# Fitting an antibody to a phosphopantetheine-binding protein

How can a binder cover exposed hydrophobic side chains while satisfying the acidic and backbone groups beside them? That is the problem posed by this largely helical site on a phosphopantetheine-binding protein from Betaproteobacteria. All structures and outcomes here are computed, not measured.

Target: MNLLFSEEAASLASHIETSAYLAPGELVSTAPLFSAGIIDSMSLIELIAFTEKRFDIRVPAEDITLDNWDSLERILAYIARKRG

Starting antibody Fv: VH: QVQLQESGPGLVKPSETLSLTCTVSGGSISSGNYDWGWIRQPPGKGLEWIGSISHRGNTIYNPSLKSRVTISVDTSKNQFSLKMNSMTAADTAVYYCARTLDPIDPDDGIFHIMTFGYWGQGTLVTVSS VL: QSALTQPPSVSGAPGQRVAISCTGSSANRGAASSGHWYQQLPRTAPKLLIYGSSKRHSGVPDRFSGSQSGTSASLVITGLQPEDEADYFCQSGYYSLNKLVFGTGTKVTVL

In silico complex, binder last:
């Protein structure tokens, strides 16, 4: 069932757009976030906390990397790996 | 190298507002991915984080203090500031400003957040009638 | 709303090894702990020693080392020197939003 995941992906995108001062729908899923300066470390902390609650996962410190968190696409792939 | 210096009154009356400024030299608040924090230490006690502000102006506060704390940045003066309302004797402390290291570690790619590598000298604020 | 717990004091003779524990509750952790460590000499600002559990900040002698297991971190000082007499504070590297937490502090005494 992937419809629920699509709704969850939309909630992540909305959270990132708010944090980055982007208009709704403006976020490109492959666009770099932290490395492009679109979000800062504070926004990353909030995004991780939002993600843990929204997807009911735990993110250990060693998983907080650019490979996992520097775009919406990478975050969604990370969440899929954590859920199994 | 970056240097930080706290300034503001050393004495504040109960119920009044504390206003402190951290002046940054040897580096720019608006460049890099650094976070800028305020930490306090009551005499003879441990460290308490008050809050931090990013180079983009985003803030995060200690929940026990957030109702009365505001941190702001003035990039034109290369300063960031702390305002804390409703001061009491329990707020008597040395107040430090600090800057983090770059959160991205080049060796392992892991974010190391709130690693306060550079500190001001601290300024004692006493709350007394 | 738990703090990171450290022993109030540890002591050792010059040349000995001392270890300082830093234990957090699960309520203080969102992401896994990447403990940071600060040294505070009397009447001075804290100085960063260790970040990311085990990485030494620039200029920190090799006798200082850090490690982490689960929600517990440890700072080890080998070859204890008189100038190591100070207060030591751990800090969580990341935790739940709204909680950057320093440990309760440990006084190291050199006998």
């Amino acid at each position: 069932m992937n419809l629920l995941f699509s709704e969850e992906a939309a909630s992540l995108a909305s959270h990132i757009e708010t944090s980055a001062y982007l208009a709704p729908g403006e976020l490109v899923s492959t666009a770099p976030l932290f490395s492009a300066g679109i979000i800062d470390s504070m926004s990353l902390i909030e995004l991780i906390a939002f993600t843990e609650k929204r997807f009911d996962i735990r993110v250990p410190a060693e998983d907080i990397t650019l490979d996992n968190w520097d775009s919406l696409e990478r975050i969604l792939a990370y969440i899929a790996r954590k859920r199994g | 190298q970056v240097q930080l210096q706290e300034s503001g009154p050393g004495l504040v009356k109960p119920s009044e507002t504390l206003s402190l400024t951290c002046t940054v030299s040897g580096g720019s608040i608006s460049s890099g991915n650094y976070d800028w924090g305020w930490i306090r230490q009551p005499p003879g006690k441990g460290l308490e984080w008050i809050g931090s502000i990013s180079h983009r102006g985003n803030t995060i506060y200690n929940p026990s203090l957030k109702s009365r704390v505001t941190i702001s940045v003035d990039t034109s003066k290369n300063q960031f500031s702390l305002k804390m309302n409703s001061m009491t004797a329990a707020d008597t402390a040395v107040y430090y400003c600090a800057r983090t290291l770059d959160p991205i570690d080049p060796d392992d790619g892991i974010f190391h957040i709130m690693t306060f590598g550079y500190w001001g000298q601290g300024t004692l604020v006493t709350v007394s009638s | 709303q738990s703090a990171l717990t450290q022993p109030p004091s540890v002591s050792g003779a010059p040349g000995q090894r001392v270890a300082i524990s830093c234990t957090g509750s699960s309520a203080n952790r969102g992401a896994a702990s990447s403990g940071h460590w600060y040294q505070q000499l009397p009447r001075t600002a804290p100085k960063l020693l260790i970040y990311g559990s085990s990485k030494r900040h620039s200029g920190v002698p090799d006798r200082f080392s850090g490690s982490q297991s689960g929600t517990s971190a440890s700072l080890v000082i080998t070859g204890l020197q008189p100038e190591d007499e100070a207060d030591y504070f751990c800090q969580s590297g990341y935790y739940s939003l709204n909680k950057l937490v320093f440990g309760t502090g440990t006084k190291v005494t050199v006998l």

H: and L: mark the binder's heavy and light chains, each numbered sequentially; unprefixed residues belong to the target. Each candidate is built on and compared with the baseline, the best design so far.

## Candidate 1

H:Asn58 in CDR-H2 hydrogen-bonds to Tyr21 and Asp40, while L:Leu97 in CDR-L3 touches Ile45 and Glu46. What follows from H:Asn58→Leu with L:Leu97→Arg?

Prediction: Computed affinity is essentially unchanged, and the baseline stays. The leucine touches only Met42, and the arginine finds no lasting partner. The lost contacts may be dispensable.

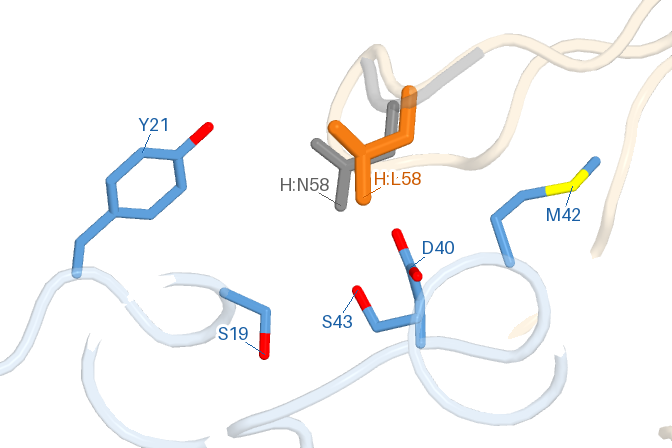
H:Asn58→Leu near Tyr21, Asp40 and Met42, with the old side chain gray, the new one orange and target residues blue. Only one of the repeated predictions is pictured each time, with dashes for its possible hydrogen bonds; the discussion ignores those that don't recur across predictions.

## Candidate 2

H:Ile60 in CDR-H2 rests against Met42 and Ile45; L:Tyr94 in CDR-L3 has no stable contact. How do H:Ile60→Thr and L:Tyr94→His fare?

Prediction: The pair is predicted to be tolerated but is not kept. Threonine retains only Met42, while H:His55 gains contacts with Gly37 and Asp40, perhaps compensating.

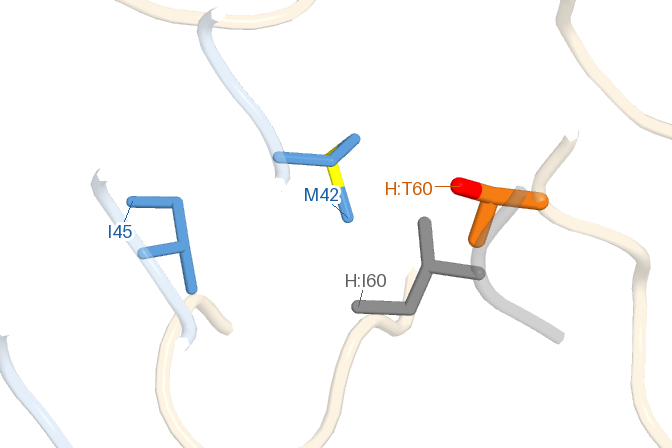
H:Ile60→Thr beside Met42 and Ile45.

## Candidate 3

L:Ser34 in CDR-L1 grazes Ala61, and L:Tyr94 is unengaged. What about L:Ser34→Thr with L:Tyr94→Asn?

Prediction: Expected affinity holds level, so the baseline stands. Threonine still grazes Ala61 and asparagine finds no partner, suggesting that both lie at the interface's margin.

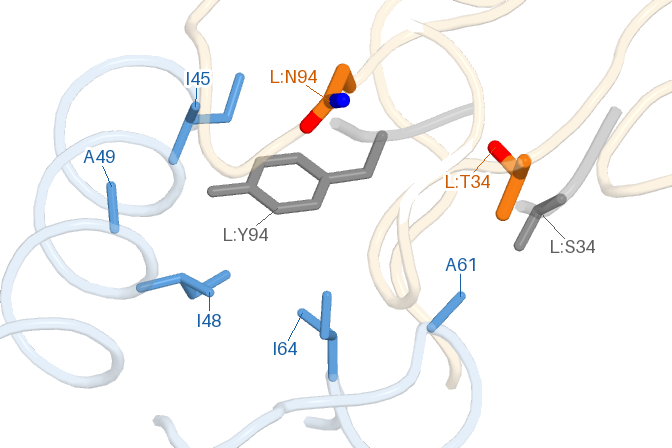
L:Tyr94→Asn and L:Ser34→Thr with Ile45, Ile48 and Ala61.

## Candidate 4

Does L:Ser34→Tyr, placing a ring where serine skims Ala61, make a difference?

Prediction: The mutation is computed to be neutral and is set aside. Tyrosine makes no persistent contact, so its extra surface apparently goes unused.

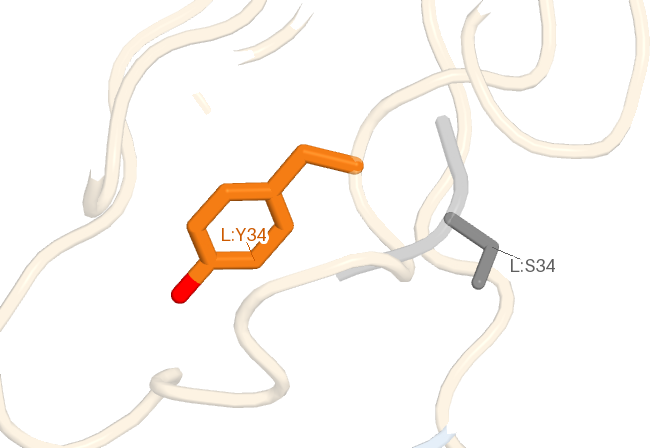
L:Ser34→Tyr, with the old binder overlaid on the new pose.

## Candidate 5

H:Ser54 in CDR-H2 hydrogen-bonds to Asp40. H:Phe111 in CDR-H3 nestles among Phe34, Leu44, Ile64, Thr65 and Leu66. What do H:Ser54→Trp and H:Phe111→Met do?

Prediction: They are predicted to be tolerated, without replacing the baseline. The pose shifts, and tryptophan trades the hydrogen bond for packing against Gly37, Ile39 and Asp40. Methionine loses Thr65 and Leu66 but keeps the other contacts and a backbone hydrogen bond to Ile64, which may suffice.

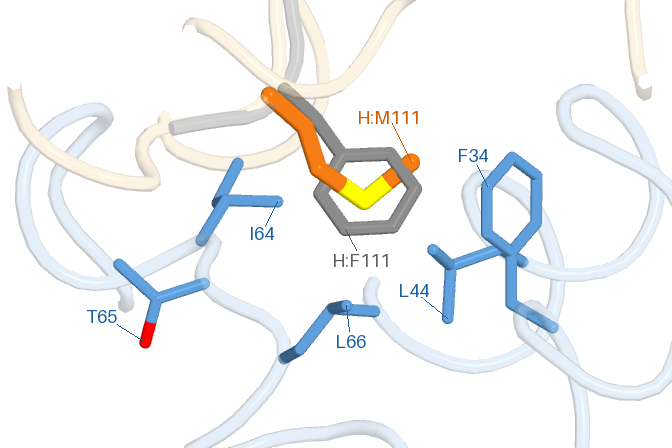
H:Phe111→Met among Phe34, Leu44, Ile64 and Leu66.

## Candidate 6

H:Asp35 in CDR-H1 hydrogen-bonds to Ser41 and touches Met42. L:Arg29 in CDR-L1 lies near the similarly charged Arg58. How does binding respond to H:Asp35→Gln and L:Arg29→Glu?

Prediction: Predicted affinity decreases, and the pair is dropped. Glutamine keeps both contacts, but glutamate forms no salt bridge. Packing lost between H:Asn58 and Asp40, and between H:Met114 and Met42, may explain the cost.

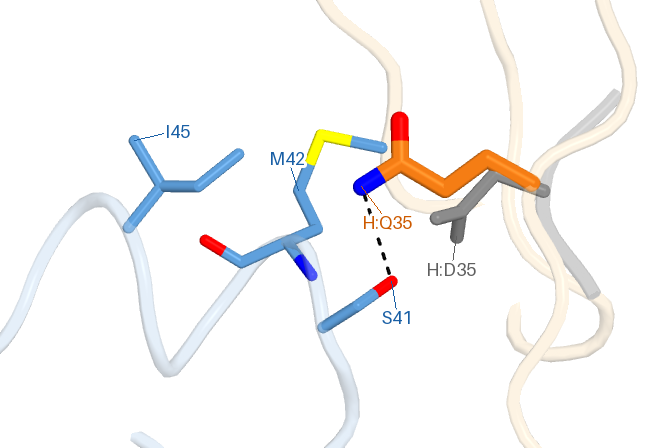
H:Asp35→Gln beside Ser41, Met42 and Ile45.

## Candidate 7

L:Gly93 in CDR-L3 has no regular partner, and L:Ser34 only brushes Ala61. What comes of L:Ser34→Gln with L:Gly93→Phe?

Prediction: The pair is predicted to strengthen binding and becomes the baseline. Phenylalanine settles against Ile45, while glutamine is unengaged. H:Gly109 gains a backbone hydrogen bond with Leu66, and L:Ala31 reaches Glu52 and Val59. Covering hydrophobic Ile45 plausibly helps, though neither mutation is tested alone.

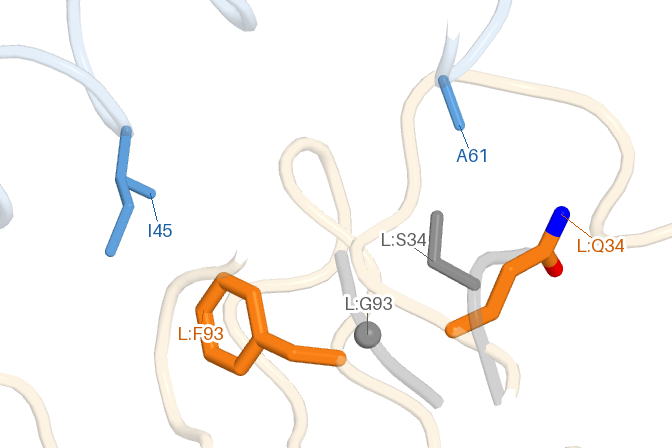
L:Gly93→Phe and L:Ser34→Gln with Ile45 and Ala61.

## Candidate 8

L:Arg29 still sits near Arg58. What happens when L:Arg29→Gly removes its side chain?

Prediction: Modelled affinity stays about the same, so arginine remains. Glycine makes no lasting contact, and the neighboring positive charges probably cost little.

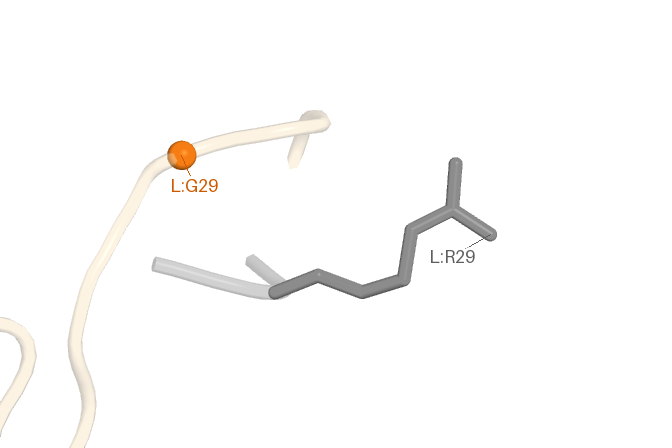
L:Arg29→Gly, with the old binder overlaid on the new pose.

## Candidate 9

H:Phe111 occupies its hydrophobic patch, while L:Ala31 in CDR-L1 touches Val59 and bonds to Glu52 through its backbone. How do H:Phe111→Tyr and L:Ala31→Trp compare?

Prediction: The pair is computed to be unfavorable and is discarded. Tyrosine gains a hydrogen bond to Ser41 but loses Thr65 and Leu66. Tryptophan leans on Glu52, giving up the backbone bond and Val59. Either larger side chain could disturb the fit.

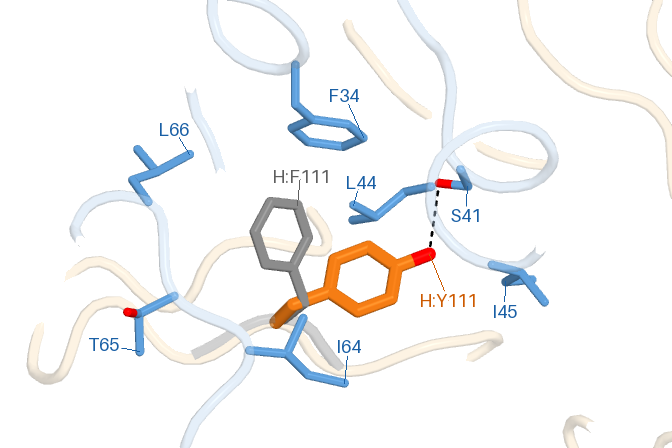
H:Phe111→Tyr among Phe34, Ser41, Leu44 and Ile64.

## Candidate 10

H:Arg56 in CDR-H2 touches Tyr21 and Asp40 and bonds to the Ile38 backbone. H:Gly109 in CDR-H3 pairs with the Leu66 backbone. What results from H:Arg56→Ser and H:Gly109→Leu?

Prediction: They are expected to reduce affinity and are not retained. Serine bonds to Asp40. In a shifted pose, leucine loses the backbone bond and enters the patch used by H:Phe111, which loses Phe34. The two may compete for one surface, although losing the arginine could also matter.

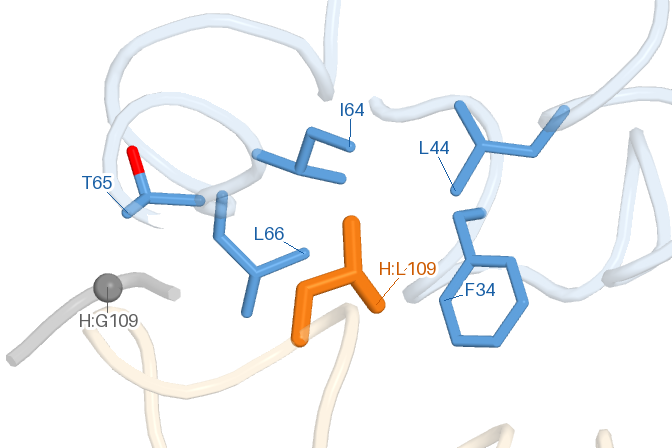
H:Gly109→Leu near Phe34, Leu44, Ile64 and Leu66, with the old binder overlaid on the new pose.

## Candidate 11

With H:Gly109 bonded to Leu66 and L:Phe93 covering Ile45, what is the effect of H:Gly109→Val and L:Phe93→Ile?

Prediction: Predicted affinity decreases sharply, and the baseline stays. Valine preserves the backbone bond, but isoleucine scarcely reaches Ile45, and L:Ala31 loses its bond to Glu52. Poorer light-chain packing is a plausible cause, though valine might also strain its loop.

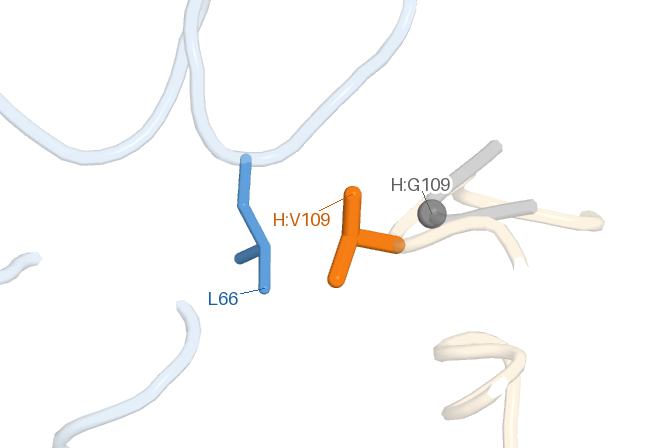
H:Gly109→Val beside Leu66.

## Candidate 12

H:Asp35 contacts Ser41 and Met42, while H:Thr59 in CDR-H2 just skims Met42. Does shrinking both, through H:Asp35→Ser and H:Thr59→Gly, matter?

Prediction: The changes are predicted to be tolerated but are not adopted. Both positions let go of Met42, yet serine still bonds to Ser41. A small polar group seems sufficient there.

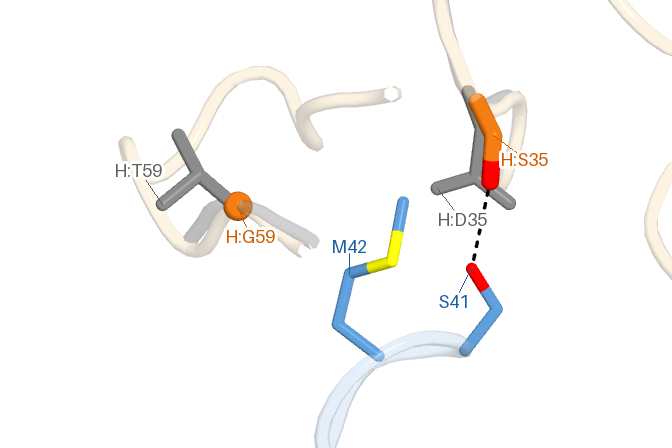
H:Asp35→Ser and H:Thr59→Gly with Ser41 and Met42.

## Candidate 13

L:Asn98 in CDR-L3 makes only glancing contact with Ile45. What does L:Asn98→Arg bring?

Prediction: The mutation is expected to enhance affinity and joins the baseline. Arginine forms a salt bridge with Glu46. This single change earns the credit, probably because its long, positive side chain reaches the carboxylate.

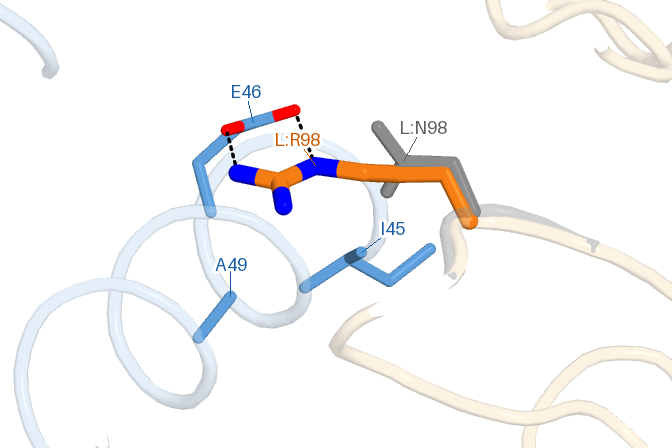
L:Asn98→Arg near Ile45, Glu46 and Ala49.

## Candidate 14

L:Tyr95 in CDR-L3 lies across Ile45, Ile48 and Ile64. How does L:Tyr95→Gly fare?

Prediction: It is predicted to weaken binding, so tyrosine stays. Glycine only brushes Met42 and Ile45, and some heavy-chain packing against Asp40 and Met42 disappears. The ring likely both covers the isoleucines and steadies the wider interface.

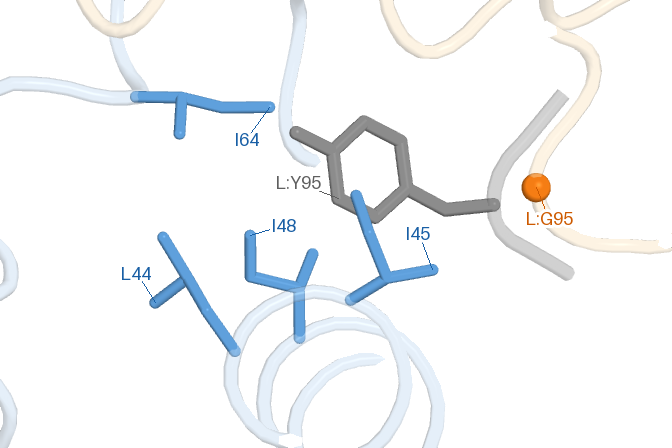
L:Tyr95→Gly with Leu44, Ile45, Ile48 and Ile64.

## Candidate 15

In CDR-H3, H:Ile104 touches Phe34 and Leu66, while H:His112 has no consistent target contact. What follows from H:Ile104→Leu and H:His112→Tyr?

Prediction: The pair is computed to be favorable and is carried forward. Leucine touches only Leu66, and tyrosine is unengaged. L:Arg29 no longer lies near Arg58, but removing that charge earlier made little difference. The contacts do not explain this gain.

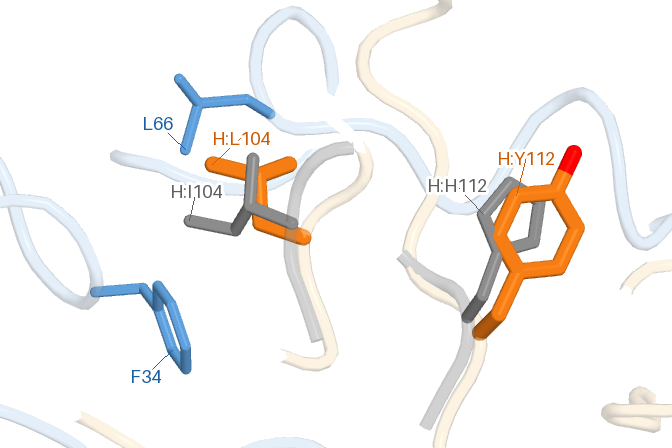
H:Ile104→Leu and H:His112→Tyr with Phe34 and Leu66.

## The resulting design

Candidate 15 is the best overall, carrying L:Ser34→Gln, L:Gly93→Phe, L:Asn98→Arg, H:Ile104→Leu and H:His112→Tyr. It is predicted to bind far more strongly than the starting design, with a confidently modelled interface.

Final sequence: VH: QVQLQESGPGLVKPSETLSLTCTVSGGSISSGNYDWGWIRQPPGKGLEWIGSISHRGNTIYNPSLKSRVTISVDTSKNQFSLKMNSMTAADTAVYYCARTLDPLDPDDGIFYIMTFGYWGQGTLVTVSS VL: QSALTQPPSVSGAPGQRVAISCTGSSANRGAASQGHWYQQLPRTAPKLLIYGSSKRHSGVPDRFSGSQSGTSASLVITGLQPEDEADYFCQSFYYSLRKLVFGTGTKVTVL

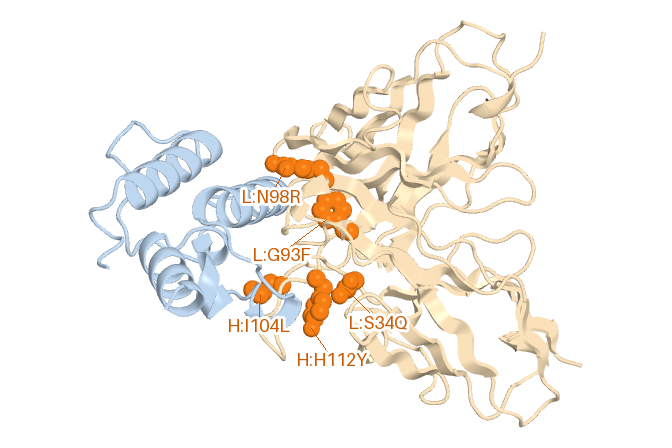
The final complex, with the target pale blue, the binder pale orange and mutated side chains as orange spheres.

## What this target wants

The predictions favor aromatic cover for the hydrophobic surface: H:Phe111 against Phe34, Leu44, Ile64 and Leu66, L:Tyr95 across the isoleucines, and L:Phe93 on Ile45. Methionine can replace H:Phe111 in the one pairing tried.

Around that core, they favor a positive side chain at L:98 for Glu46, and backbone hydrogen bonds from H:Gly109, H:Phe111 and L:Ala31 to Leu66, Ile64 and Glu52, respectively. A small polar residue at H:35 suits Ser41, while the contacts of H:54 and H:58 with Asp40 appear more negotiable.

They argue against stripping the ring from L:95. Less certainly, because these mutations come in pairs, they also discourage isoleucine at L:93, glutamine at H:35, and added bulk at H:109, H:111 or L:31.